# Side-chain changes in a minibinder against an Alicyclobacillus ABC transporter ATP-binding protein

The starting design was a 63-residue, three-helix minibinder modelled against a surface of helices and loops on an ABC transporter ATP-binding protein from Alicyclobacillus.

Target sequence: MEPLLAFENVIFHYDPNKPVLEDVSVEVGPGEIVWLRGPNGAGKSTLLRIAAQLLRPQAGNVRFRGQLLSHRSRGYAEAIAYVPAEPYLFDYLTGRENAEFIRYLFSIPRDDMDAWMQRAEKEFGLVGALDRFVKEYSLGMRHKLYWAMMLARSVLIFLLDEPFSPLDHESRTAITQELKARVEQGAAVIFTTHVDELAAEFSTREVWLRDGRIFNAGDVGD

Starting binder sequence: MTKEELLEKLLKLFKKFADEDEEDGDEPKRDVFDFFYDLFKDKDDEELGPFVNLLGERLKKLK

All structures and binding outcomes were predicted by computation, and none was measured.

Binder helix 1 lay against target F90 and Y92. Helix 2 set F36, L39 and F40 on a hydrophobic patch around target F101 and L105, and formed salt bridges with target R49 and R72. Binder K43, in the following loop, met target Y104, L105 and S107, while helix 3 ran from target Y104 toward L93 and Y92. Every change was made in the binder, and each variant was compared with the baseline, the best design up to that point.

## 1. D45->K

The binder carrying D45->K was predicted to underperform the baseline in binding the target. In helix 3, D45 had rested against target Y104 and hydrogen-bonded to it. The longer, positive lysine may have been unable to do the same, but the variant could not be placed reliably on the target. The starting design remained the baseline.

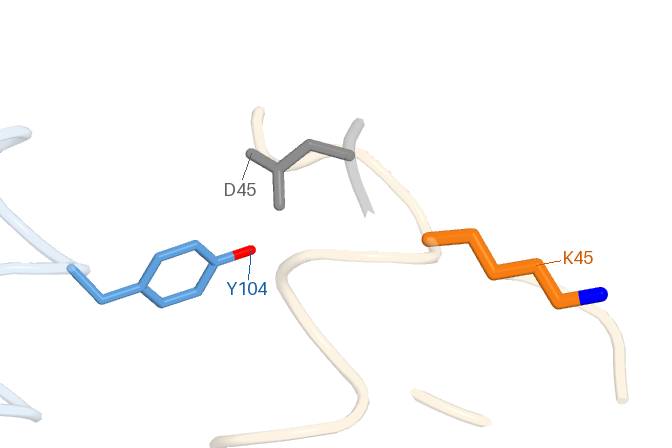
D45->K laid onto the earlier design's pose, with the old side chain in gray, the new one in orange and target Y104 in blue. Dashes in these pictures mark polar contacts in a single prediction; only those that persist from model to model count as bonds in the text.

## 2. F36->Y

Predicted binding under F36->Y was essentially preserved. In helix 2, the phenylalanine had touched target F101 and L105, whereas tyrosine touched L105 and F106. Elsewhere, salt bridges to target R49 and R103 and a hydrogen bond to Y104 disappeared without evident net cost. The added hydroxyl appeared tolerable, but the change was not kept.

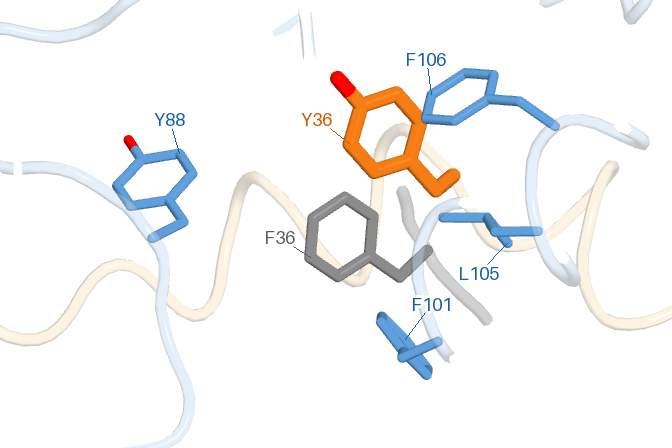
F36->Y with target Y88, F101, L105 and F106.

## 3. F51->M

For F51->M, computed binding was sharply up. In helix 3, phenylalanine had contacted only target F101, while methionine also reached Y104 and L105. The pose shifted, bringing binder F17 onto target L93 and binder P50 onto target Y104, although other contacts lapsed, including that of binder F14 with target F101. The flexible methionine probably fitted the hydrophobic patch better than a rigid ring did. This variant became the baseline.

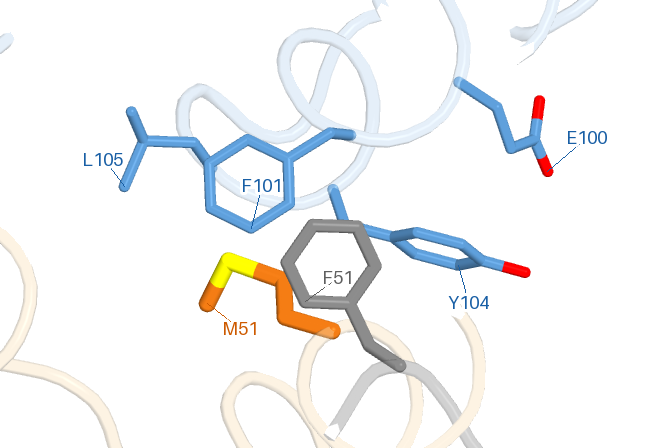
F51->M with target E100, F101, Y104 and L105.

## 4. E20->A + E47->Q

The sequence containing E20->A + E47->Q was predicted to bind far more loosely and was set aside. In helix 1, alanine lost the contact that E20 had made with target Y92. In helix 3, E47 had only grazed target S107, whereas glutamine hydrogen-bonded to it and to the Y104 backbone. Losing the Y92 contact or removing negative charge may have outweighed these bonds, but the two changes were not separated.

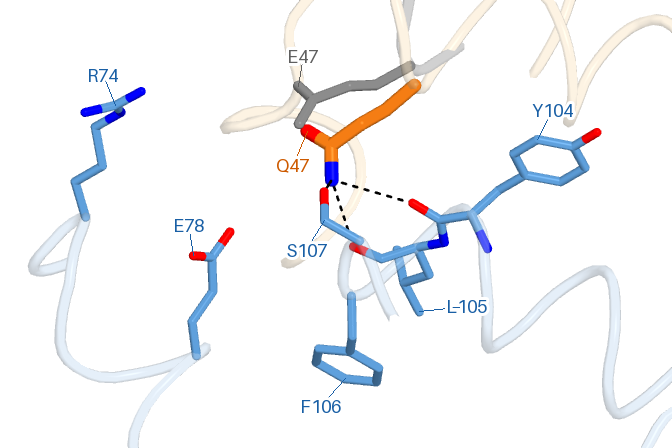
E47->Q with target R74, Y104 and S107.

## 5. K43->Q

Following K43->Q, the binder was expected to bind much more weakly. The loop lysine had formed a salt bridge with target E78, lain against L105 and hydrogen-bonded to the L105 backbone. Glutamine instead met target R74 and the Y104 backbone, and binder M51 lost contact with target L105. Both the charge and the reach of lysine plausibly mattered, and K43 was retained.

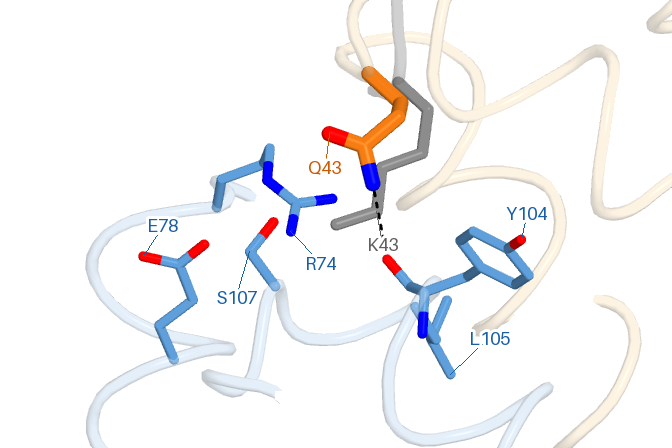
K43->Q with target R74, E78, Y104 and L105.

## 6. E20->K + L62->A

Grafting E20->K + L62->A onto the baseline loosened its modelled grip on the target. Lysine at position 20 still lay against target Y92, but alanine at the end of helix 3 gave up the leucine's contacts with target Y92 and F133. Lost hydrophobic contact was a likely cause, although the charge reversal could have contributed. Neither change was kept.

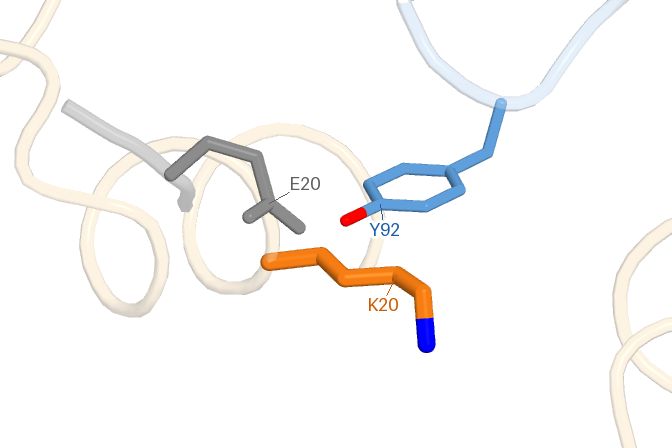
E20->K with target Y92.

## 7. E20->Q + L62->H

The variant with E20->Q + L62->H fell far short of the baseline in predicted binding and was dropped. Glutamine only brushed target Y92, while histidine kept Y92 but lost F133. Binder L54 also came away from target L93. A polar ring may have suited this aromatic edge less well than leucine, though its effect could not be distinguished from that of Q20.

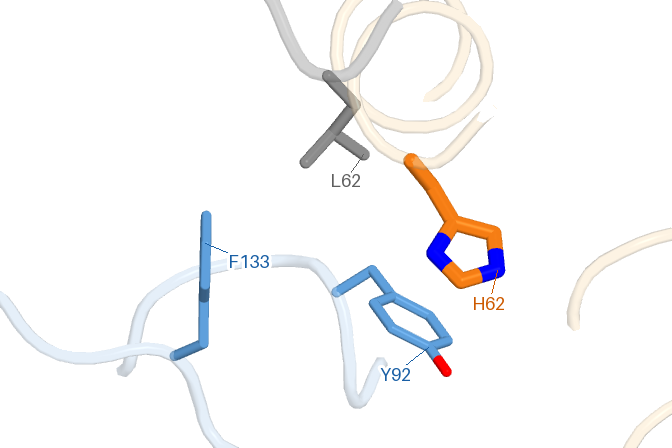
L62->H with target Y92 and F133.

## 8. D31->E + L54->I

Computed binding under D31->E + L54->I was improved. In helix 2, glutamate preserved the salt bridge to target R49 but lost a contact with the target's own L54. In helix 3, isoleucine kept target L93 and E100 and added F101 and Y104, while binder L10 also reached target F101. Fuller coverage of the aromatic patch may explain the gain, although neither change was tested alone. Both entered the new baseline.

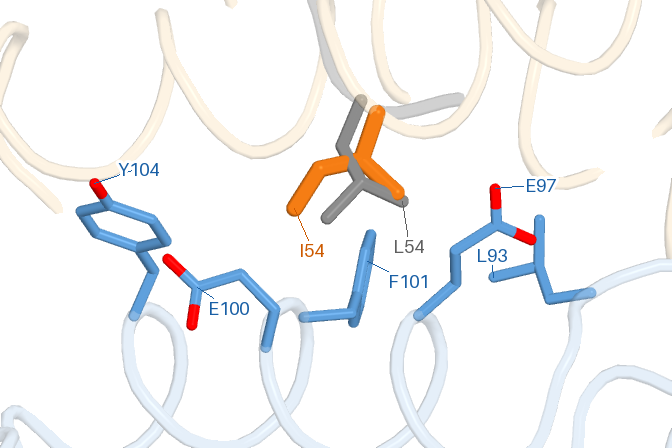
Binder L54->I with target L93, E100, F101 and Y104.

## 9. D21->Q + D42->F

For D21->Q + D42->F, predicted binding was about flat. In helix 1, glutamine removed a negative charge beside target D91, touched F90 and added a hydrogen bond to the L89 backbone. In helix 2, D42 had scarcely reached target R74, whereas phenylalanine spread across R72, S73, R74 and A77. Binder L62, however, lost target F133. The added contacts brought no clear benefit, and the baseline stood.

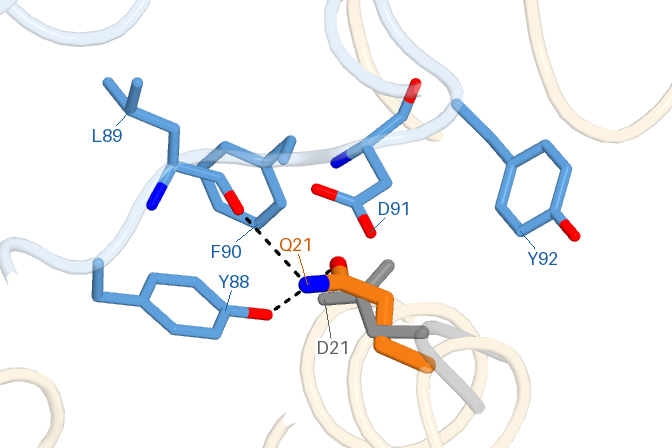
D21->Q with target Y88, L89, F90 and D91.

## 10. D38->I + L39->A

The sequence containing D38->I + L39->A bound far more loosely in the prediction. In helix 2, isoleucine traded the aspartate's salt bridge with target R72 for a contact with Q53. Alanine still touched target L105 and F106, but offered less nonpolar surface than leucine, and binder F40 lost target F101. The pair probably weakened both charge pairing and packing, and it was discarded.

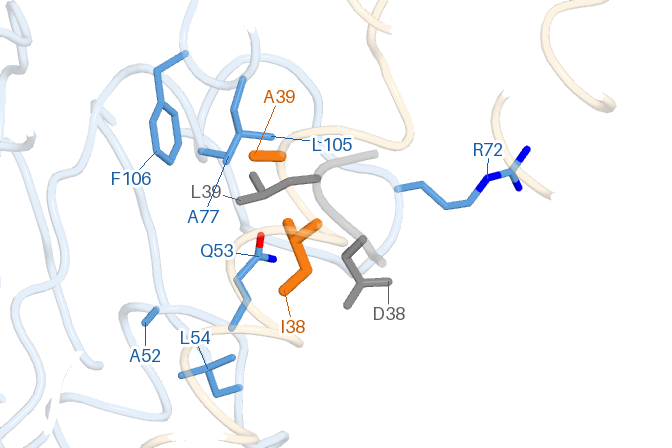
D38->I + L39->A with target Q53, R72, L105 and F106.

## 11. L10->F

Following L10->F, modelled binding was much weaker. Both side chains reached target F101 from helix 1, but with phenylalanine, binder F14, D21 and I54 lost their packing against target Y88, D91 and Y104, respectively. The bulkier ring may have disturbed the seating of helices 1 and 3, despite new hydrogen bonds from binder K43. Leucine was retained.

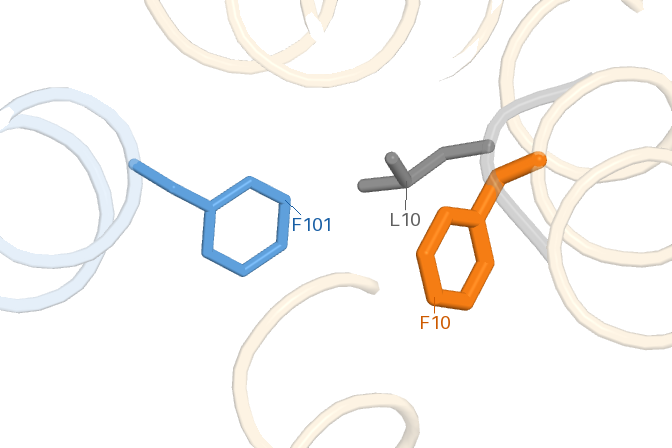
L10->F with target F101.

## 12. L62->V

Introducing L62->V loosened the baseline's predicted grip. Leucine had reached target F133, whereas valine made no lasting contact with the target. As in the earlier pairs containing alanine or histidine here, the decline accompanied loss of F133, suggesting that the position needed both length and nonpolar character. The change was not adopted.

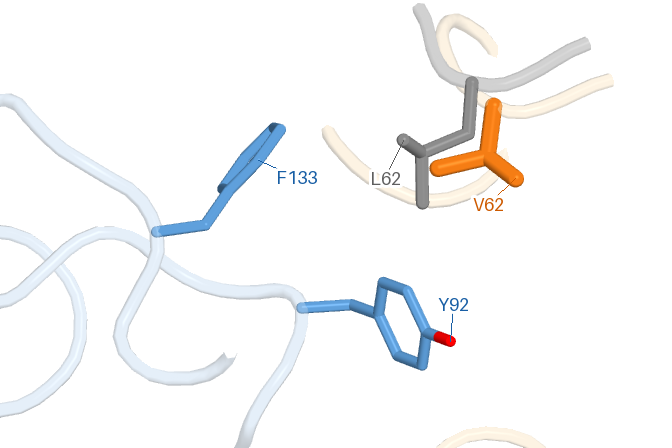
L62->V with target Y92 and F133.

## 13. L39->A + K43->Q

The binder carrying L39->A + K43->Q was predicted to underperform the baseline by a wide margin and was rejected. L39 had lain against target L105 and F106, and K43 had engaged L105 through packing and a backbone hydrogen bond. No dependable bound arrangement emerged, so the new contacts were unknown. Weakening neighbouring holds on target L105 was one possible explanation.

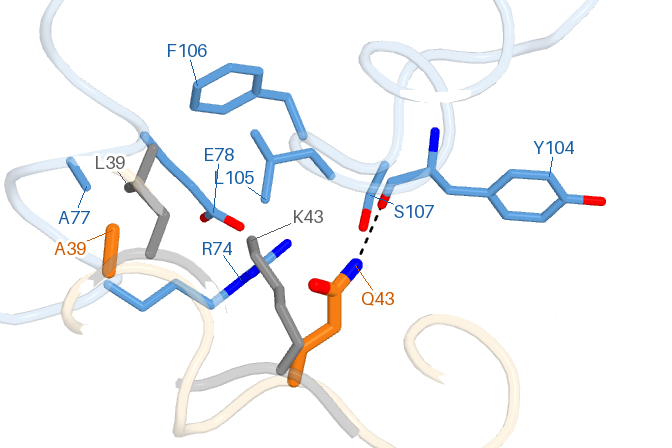
L39->A + K43->Q with target R74, L105, F106 and S107.

## 14. L39->A

Predicted binding under L39->A alone was impaired, and leucine stayed. Alanine kept target L105 but lost F106. Binder F35 gained contacts with target Y88 and F106, apparently without making up for the missing bulk. The decline was smaller than in either pair containing L39->A, suggesting that D38->I and K43->Q had each added a cost.

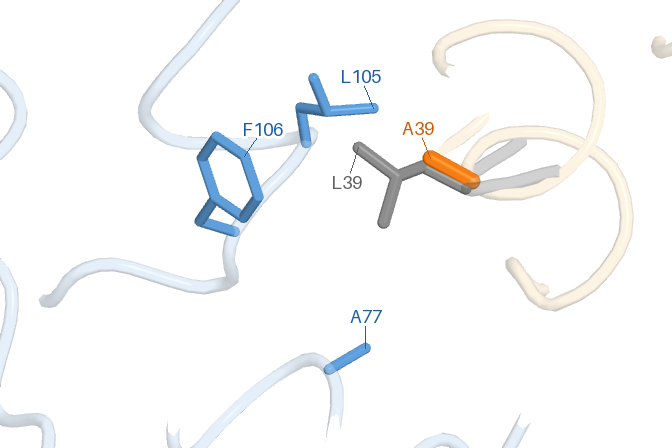
L39->A with target A77, L105 and F106.

## 15. D21->Q

For D21->Q alone, computed binding was roughly level. Glutamine kept the hydrogen bonds to target Y88 and the D91 backbone, and again added F90 and the L89 backbone. Neither these contacts nor removal of the like charge beside target D91 translated into a gain, so the baseline kept aspartate.

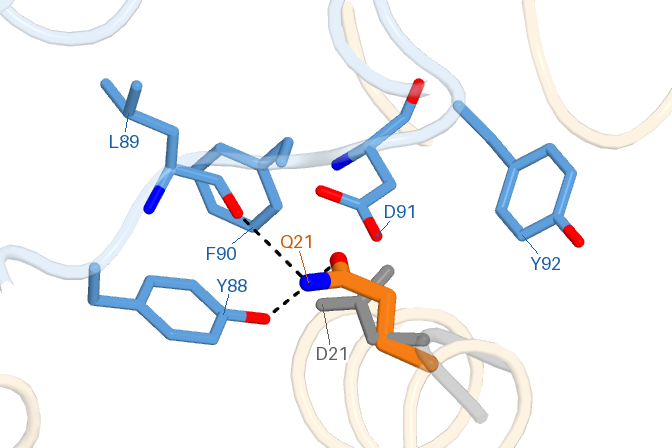
D21->Q with target Y88, L89, F90, D91 and Y92.

## 16. D38->Q + M51->V

The sequence containing D38->Q + M51->V was expected to bind far more loosely and was not carried forward. Its placement was too uncertain to assign contacts. Neutral glutamine could not reproduce the salt bridge from binder D38 to target R72, and valine was probably too short to span target F101, Y104 and L105 as methionine had. Either loss could have dominated.

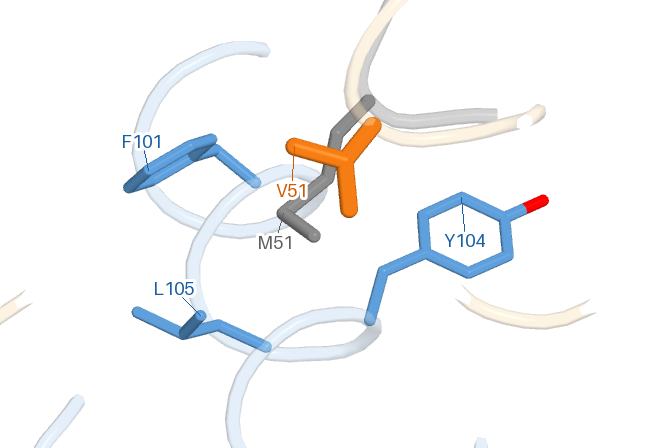
M51->V with target F101, Y104 and L105.

## 17. E47->R

Following E47->R, the binder was predicted to bind more weakly. In this baseline, E47 formed a salt bridge with target R74 and a hydrogen bond with S107. Arginine kept the hydrogen bond but lost the bridge, and binder D38 no longer packed against target R72. A positive charge probably suited this arginine-bearing rim poorly, and glutamate was retained.

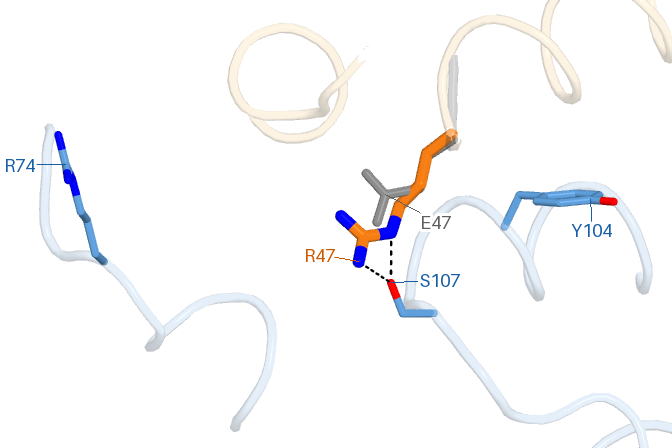
E47->R with target R74, Y104 and S107.

## 18. E22->G + F36->H

Grafting E22->G + F36->H onto the baseline left its modelled grip about unchanged. Loop position 22 made no persistent target contact with either residue. Histidine at position 36 kept target Y88 but lost L105, while binder D42 gained target R74. Together with the earlier tyrosine variant, this suggested that position 36 accepted rings of differing polarity. Neither change was kept.

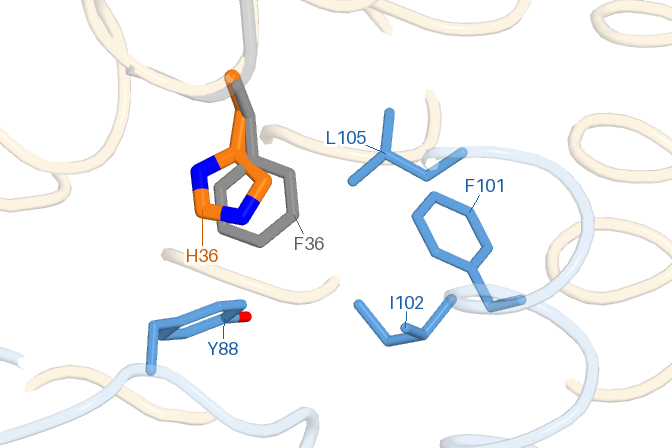
F36->H with target Y88, F101, I102 and L105.

## The final design and the target's preferences

The best design was variant 8, which carried D31->E + F51->M + L54->I relative to the start. It was predicted to bind far better than the starting design, with a confidently modelled interface.

Final binder sequence: MTKEELLEKLLKLFKKFADEDEEDGDEPKREVFDFFYDLFKDKDDEELGPMVNILGERLKKLK

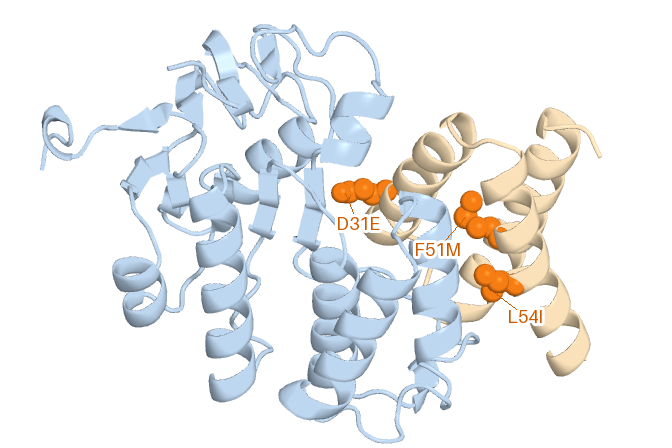
The whole final complex, with the target in pale blue, the binder in pale orange and the side chains that differ from the start as orange spheres.

The predictions favored well-fitted aliphatic side chains over the target's F101, Y104, L105 and F106 patch. Methionine at binder position 51 gave the clearest gain, and isoleucine at 54 was favored in combination with glutamate at 31. Size mattered in both directions: leucine was preferred to phenylalanine at 10, to alanine at 39 and, beside target F133, to valine at 62. Binder F14, F17, F40, L55 and R58 also lined the interface but were never varied.

Around this core, the predictions favored lysine at binder position 43, against target L105, and glutamate at 47, near target R74. They also supported keeping binder D38 opposite target R72 and binder E20 against target Y92, although that evidence came only from paired changes. Binder positions 21 and 36 were more permissive, accepting glutamine and alternative rings, respectively. On these predictions, the changes to avoid were shortening the hydrophobic side chains that reached the target, placing phenylalanine at 10 or 51, neutralizing K43 and reversing the charge of E47.